# Reshaping a minibinder against a universal stress protein

The starting design is a 75-residue minibinder that lays its first strand alongside a strand of the target, a universal stress protein from Bacillota, and rests its first helix on the neighbouring surface.

Target: MLYKKILLPTDGSPASIKAALYVAAILKEKPDIKVTALSVDRMAYRIAAYETPYNPDMATAVNDMVSQRLASTAEVFRKEGFEIETVRLQGEPGPAICKYAAENDFDHIVMGTTGAGHFSGLLFGSVALKVIGMSKLPVVLIGRSN

Starting design: DEDRVLLVWNGQATEEEIERFAFILREGVKRYGDRLTLRANPEVAREVLRWARERPEEFSEPEREQLRRLERQVA

In silico complex, binder last:
């Protein structure tokens, strides 16, 4: 059985929205494919809260920001009539993405890329570099040249 | 300003994984054409591109041109 299950890591950035658009185009032709949008909260938010007195309003603001990132990504699919799964994790994004993909039987990872680093005309961010170095699955990186 | 795509595969190919990677390659070639770059273990990449070349009815002529380009890049 050639079941296709796509993991879509997202931070709500323009590059991650382009990755979502790519996956949505696939779903329009192959609607049986399963898609999961994944957001990973860096441990840095917890460390920052430790460096200042804990503030419930800050914790709420961080949660709302993560929810908005997933919502904006899910909206790409909802506009085309698709509902997708969304998942939140905490941890270091690269390792968390790769571990989740492996443990949940995903077929490949589709993500956007931004940042410094040149490879075949693409700019890479630190998360993308970590994912392509660690992943046991195929990885599709979508971004701008230059 | 032009979007580009990089497809990366670092693993070894079993028969099942070749079919999975071939699906991803087909979707990438159809949607991005000459803006697609492939980075894979050369043995895996050759097997997947051979799989695609053996199934020309699944690709348009422009898409087949892109597959020939990718084969040259892997060699």
């Amino acid at each position: 059985m050639l079941y296709k299950k796509i993991l879509l890591p997202t931070d709500g950035s323009p590059a991650s929205i382009k990755a979502a658009l790519y996956v949505a185009a696939i779903l329009k032709e192959k609607p049986d494919i399963k898609v999961t949008a994944l957001s990973v909260d860096r441990m840095a938010y917890r460390i920052a809260a430790y460096e200042t007195p804990y503030n419930p309003d800050m914790a709420t603001a961080v949660n709302d920001m993560v929810s908005q990132r997933l919502a904006s990504t899910a909206e790409v699919f909802r506009k085309e009539g698709f509902e997708i799964e969304t998942v939140r994790l905490q941890g270091e994004p690269g390792p968390a993405i790769c571990k989740y993909a492996a443990e949940n039987d995903f077929d490949h990872i589709v993500m956007g890329t931004t940042g410094a680093g040149h490879f075949s005309g693409l700019l890479f961010g630190s998360v993308a570099l970590k994912v392509i170095g660690m992943s046991k699955l195929p990885v599709v990186l979508i971004g701008r040249s230059n | 300003d032009e979007d580009r795509v990089l497809l990366v595969w670092n693993g070894q190919a079993t028969e099942e994984e070749i079919e999975r990677f071939a699906f991803i390659l087909r979707e990438g070639v159809k949607r991005y054409g000459d803006r697609l770059t492939l980075r894979a273990n050369p043995e895996v990449a050759r097997e997947v591109l051979r799989w695609a070349r053996e199934r020309p009815e699944e690709f348009s002529e422009p898409e087949r041109e892109q597959l020939r380009r990718l084969e040259r890049q892997v060699a």

Binder R4, L6 and V8 form backbone hydrogen bonds with target G143, L141 and V139, respectively. Along the binder's helix, I24 lies against target H108 and P138, while R20, E27 and R31 form salt bridges with target D107, K30 and E29.

All structures and binding effects here come from calculation rather than experiment. Each mutant is made from, and compared with, the reference, the best design so far. Residues belong to the binder unless marked as the target's.

## Y32H

Y32, on the first helix, packs against target Y22. With histidine here, predicted binding is about the same. The smaller ring still meets target Y22, which may explain the tolerance.

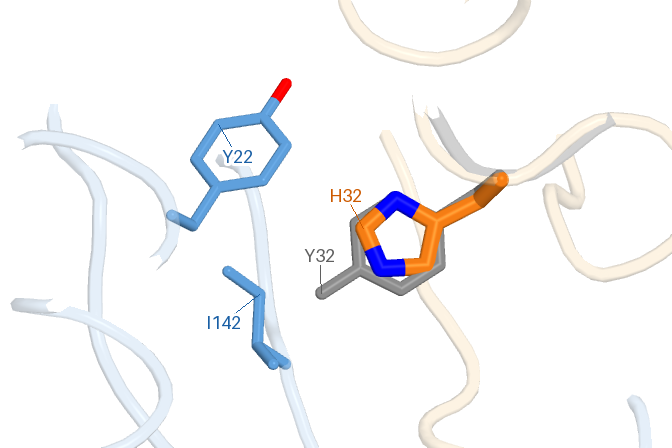
Y32H near target Y22 and I142, with the old side chain gray, the new one orange and target residues blue. Each close-up shows one of several predicted models, with close polar atoms joined by dashes; a bond that most other predictions lack is treated as absent in the text.

## I24L

I24 rests on target H108 and P138. The leucine mutant is predicted to bind about as tightly as the reference. It keeps both partners and reaches target V140, so this patch seems to accept either hydrophobic shape.

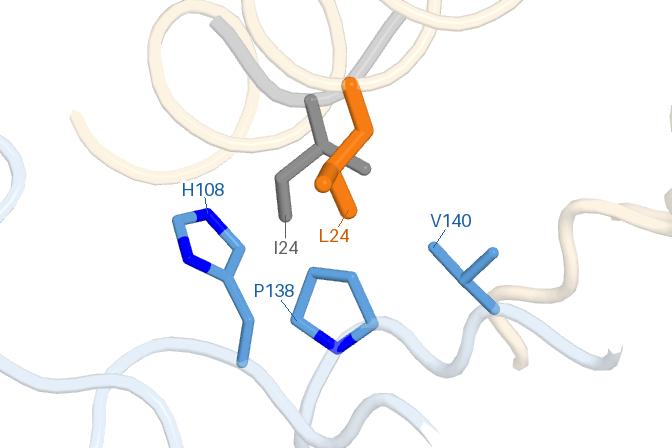
I24L with target H108, P138 and V140.

## R39K

R39, on the second strand, has no steady contact with the target. Lysine leaves predicted binding essentially unchanged. It packs on target F119, but the added contact brings no evident benefit.

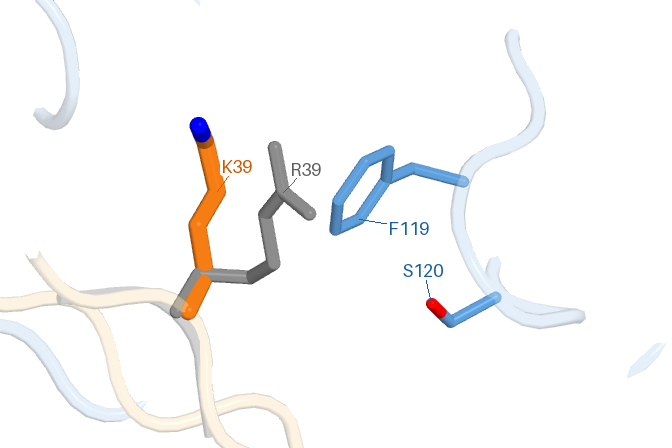
R39K beside target F119 and S120.

## E2K and I24L

E2, in the opening loop, makes a backbone hydrogen bond with target S145, and I24 contacts target H108 and P138. Predicted binding again holds level. L24 reaches target V140 as before, while K2 only grazes target S145, suggesting that this terminal hydrogen bond is dispensable.

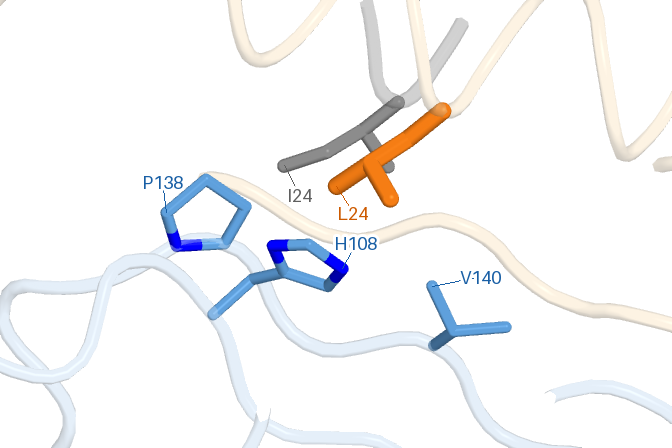
The I24L substitution of this pair, with target H108, P138 and V140.

## W9Y and R20E

W9, on the first strand, packs on target P138, while R20 pairs with target D107. This mutant is predicted to bind far more weakly. No reliable bound arrangement emerges, so its contacts cannot be read. Placing glutamate beside the acidic target D107 could turn attraction into repulsion, though W9Y may also contribute.

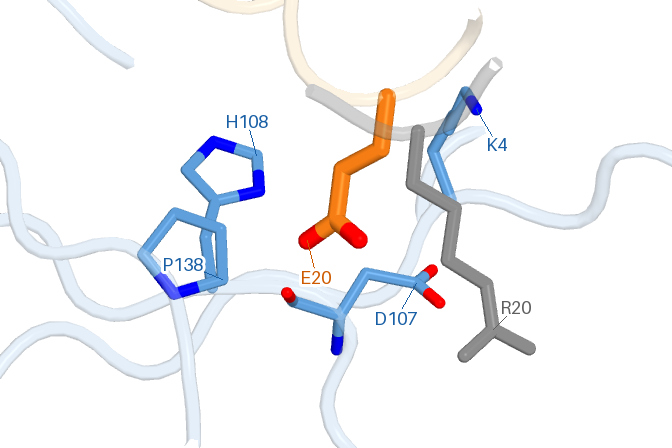
R20E, with the mutant laid onto the reference pose, near target K4, D107, H108 and P138.

## D3N and L6F

D3 forms a salt bridge with target K18, and L6 packs on target F124 and L141. Predicted binding is weaker. N3 replaces the salt bridge with a hydrogen bond, while F6 keeps the leucine's partners and adds target T113 and L123. The lost charge pair or the bulkier ring could be responsible.

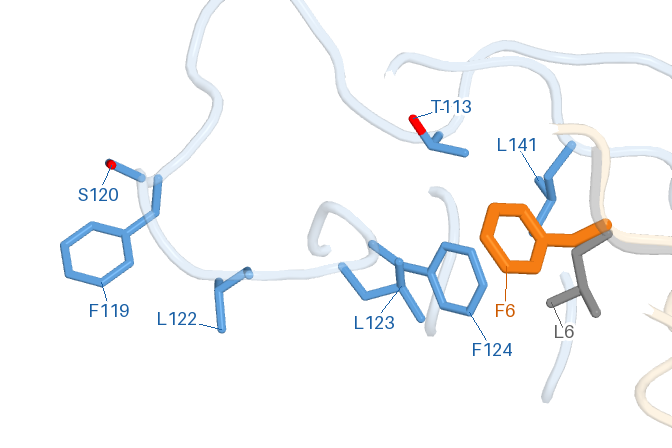
L6F among target T113, F119, S120, L122, L123, F124 and L141.

## W9P

Proline replaces the tryptophan that lies against target P138. The mutant is predicted to bind more weakly. P9 contacts target S135, K136 and L137 instead. Proline lacks an amide hydrogen and restricts the backbone, so it probably distorts this end of the pairing strand.

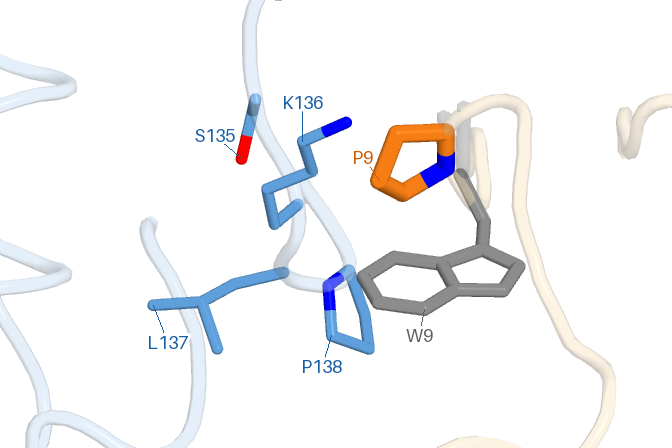
W9P, with the old binder laid onto the new pose, near target S135, K136, L137 and P138.

## R4K and T37S

R4 bonds through its backbone to target G143 and packs on target S145, whereas T37, on the second strand, has no lasting contact. These substitutions make little difference to predicted binding. K4 preserves the arginine's interactions and S37 merely brushes target S120, as suits two conservative changes.

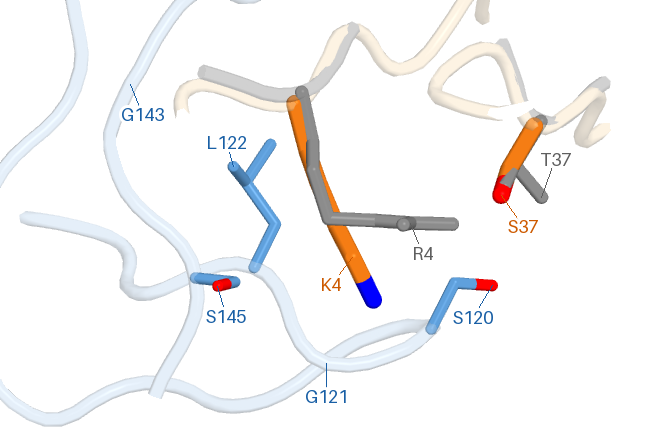
R4K and T37S with target S120, G121, L122, G143 and S145.

## W9D and R31M

W9 touches target P138, and R31 lies across target Y22, A25 and I26 while pairing with target E29. Together the substitutions give weaker predicted binding. D9 scarcely reaches target P138, and M31 loses both target I26 and the salt bridge. Either site could account for the decline.

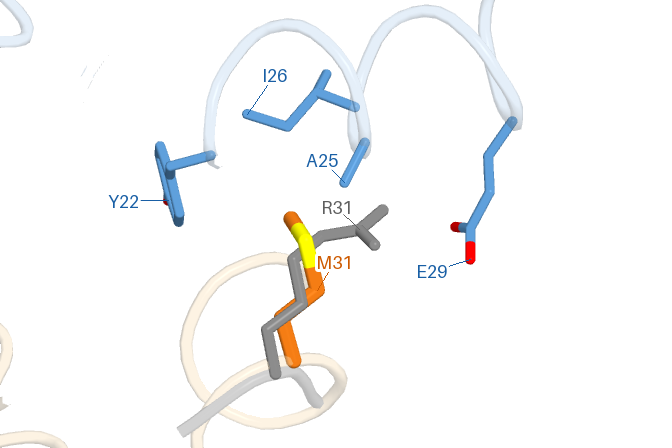
R31M facing target Y22, A25, I26 and E29.

## D3T and R4I

D3 pairs with target K18, and R4 holds the backbone of target G143. The mutant is predicted to bind more weakly, and its strand slips by one residue. T3 now bonds to target G143 and V5 to target L141, while I4 packs on target I142. L6 loses its hold on target F124 and L141, a likely cost of the shifted pairing.

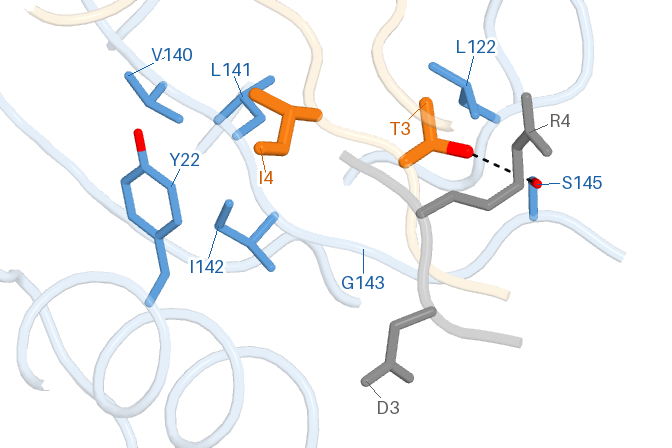
D3T and R4I, with the old binder laid onto the new pose, near target Y22, L122, V140, L141, I142, G143 and S145.

## W9Q

Glutamine takes the place of the tryptophan resting on target P138. Predicted binding is stronger, and this mutant becomes the reference. Q9 still touches target P138, and elsewhere E16 and R20 gain contacts with target L2. A slimmer, neutral side chain may let the binder settle better without proline's backbone constraint, although the local contacts do not establish this.

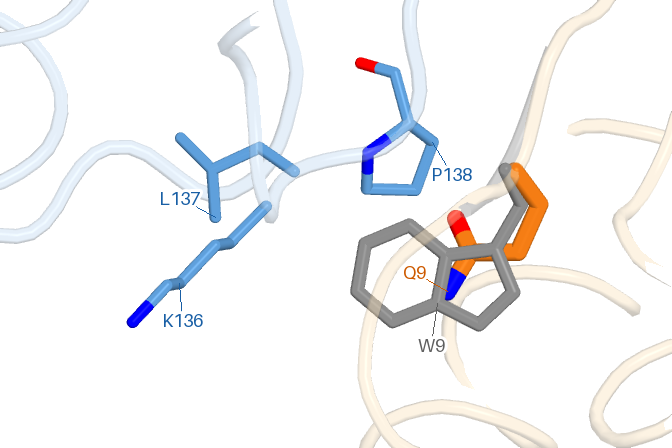
W9Q beside target K136, L137 and P138.

## R4D and N10H

R4 contacts target G143 and S145, and N10, just past the strand, hydrogen-bonds to the backbone of target I132. This pair is predicted to bind more weakly than the new reference. D4 adds hydrogen bonds to target S145, and H10 keeps its bond while packing on target K136. However, E2 loses its bonds to target S145, and L6 loses a contact the reference makes with target F119. These losses may outweigh the gains.

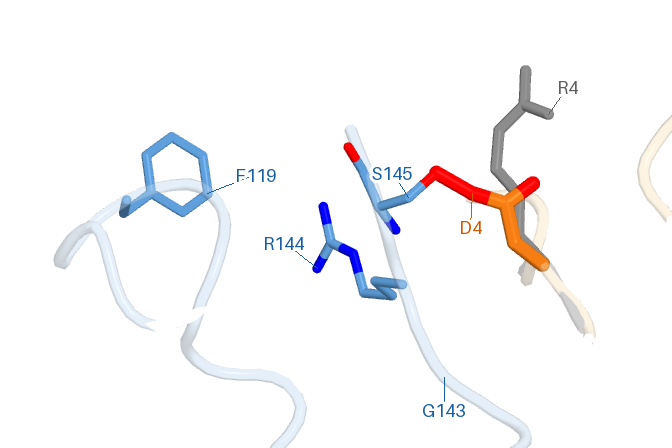
R4D with target F119, G143, R144 and S145.

## R4Y

Tyrosine replaces the arginine next to target G143 and S145. Predicted binding stays much the same. Y4 keeps the strand hydrogen bond, bonds to the backbone of target L123 and packs on target R144. Lost packing by V5 and L6 may offset these additions.

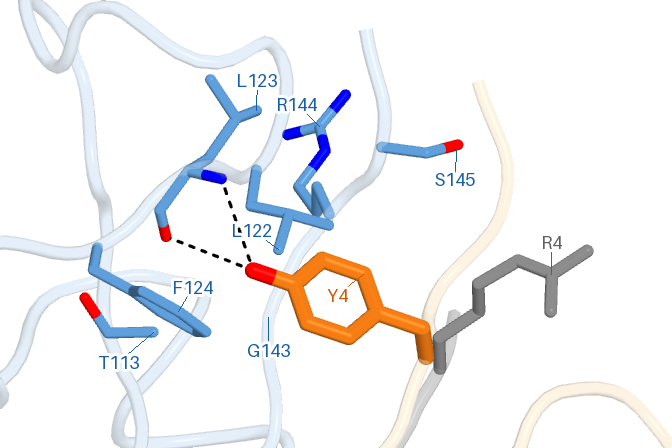
R4Y among target T113, L122, L123, F124, G143, R144 and S145.

## R4T and E27V

R4 sits at target G143 and S145, while E27 packs on target I26 close to the like-charged target E29. Predicted binding is weaker. T4 retains the backbone bond and adds target F119, and V27 packs on target Y22 and I26. R20 and I24 both lose target P138, so a less snug helix may be the cause, though neither substitution can be singled out.

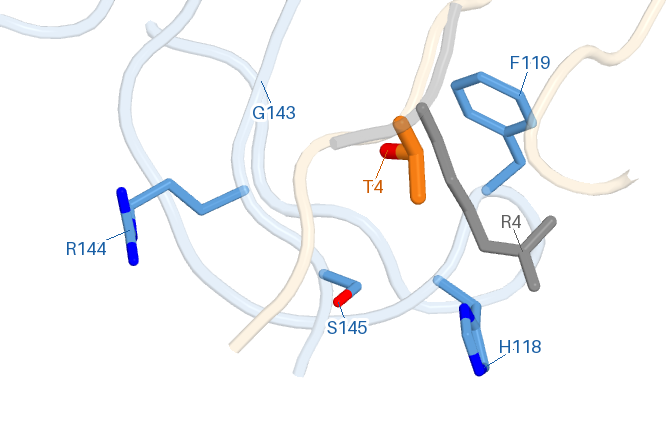
R4T near target H118, F119, G143, R144 and S145.

## Y32F and V48A

Y32 packs on target Y22, and V48, on the second helix, has no steady target contact. The mutant is predicted to bind more tightly and is carried forward as the reference. F32 stays on target Y22, N10 gains a bond to the backbone of target S135, and F21 regains target P138. Dropping the hydroxyl may suit this largely hydrophobic site, but A48, though still off the interface, could act through the binder's fold.

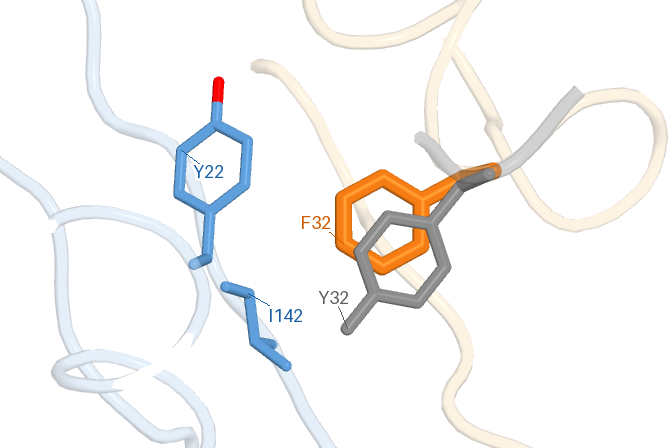
Y32F with target Y22 and I142.

## R4E and R20M

R4 contacts target G143 and S145, and R20 packs on target Y3 and pairs with target D107. Predicted binding shows no clear change. E4 keeps the backbone bond and adds target L122, while M20 touches target D107 without a salt bridge. That charge pair thus appears dispensable here, unless E4 compensates.

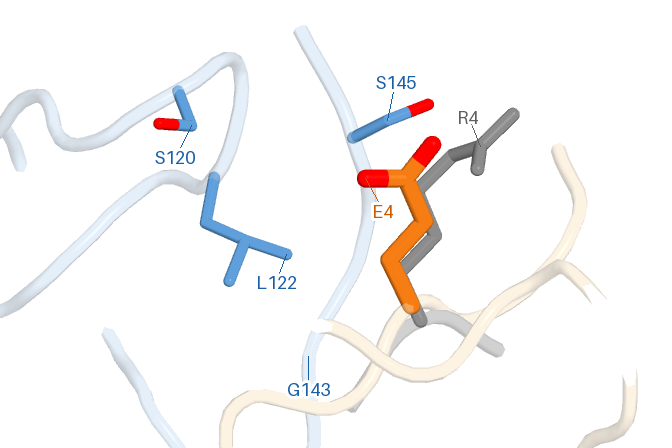
R4E near target S120, L122, G143 and S145.

## G28V and Q66V

G28, on the first helix, hardly reaches target Y22, and Q66, on the third, makes no steady target contact. The mutant is predicted to bind more tightly, making it the reference. V28 packs on target V140, plausibly filling space that glycine left empty. V66 remains out of contact, although an indirect contribution cannot be excluded.

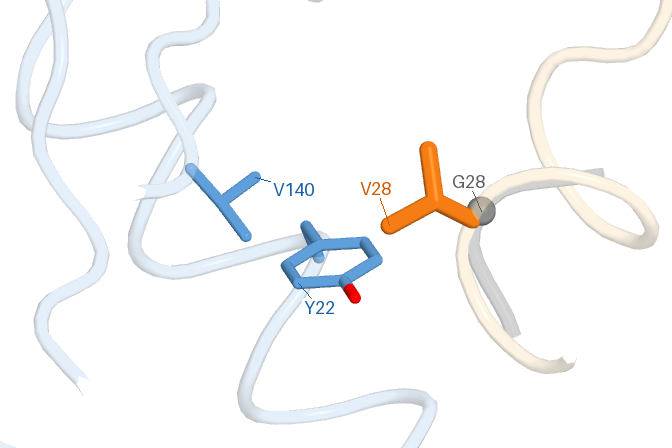
G28V with target Y22 and V140.

## What this target wants

The best design overall carries W9Q, G28V, Y32F, V48A and Q66V, and is predicted to bind far more tightly than the starting design.

Final design: DEDRVLLVQNGQATEEEIERFAFILREVVKRFGDRLTLRANPEVAREALRWARERPEEFSEPEREVLRRLERQVA

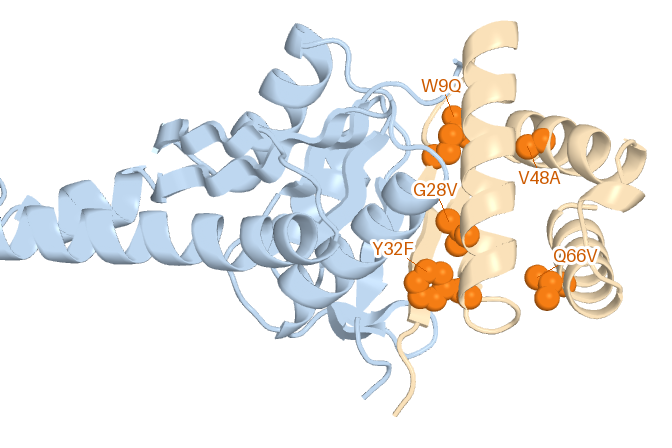
The final complex, with the target pale blue, the binder pale orange and side chains that differ from the start as orange spheres.

The predictions favor a strand whose positions 4, 6 and 8 pair with target G143, L141 and V139. L6 supplies hydrophobic packing on target F119, F124 and L141, and V8 on target I132. Position 4 accepts lysine, tyrosine or glutamate in some mutants, although keeping its backbone bond does not guarantee the same predicted affinity. At position 9, glutamine is preferred to tryptophan, and N10 bonds to the target backbone just beyond.

On the helix, the favored design presents a hydrophobic face: isoleucine or leucine at 24 for target H108 and P138, valine at 28 for target V140, and phenylalanine at 32 for target Y22 and I142. The evidence for the last two comes from paired substitutions. Around them, R20, E27 and R31 complement target D107, K30 and E29, while D3 pairs with target K18.

The predictions argue against proline at 9 and against shifting the strand pairing. Less certainly, because each came with another substitution, they discourage an acid at 20, phenylalanine at 6, and removing the charge at 3, 27 or 31. Extra contacts alone often leave predicted binding unimproved.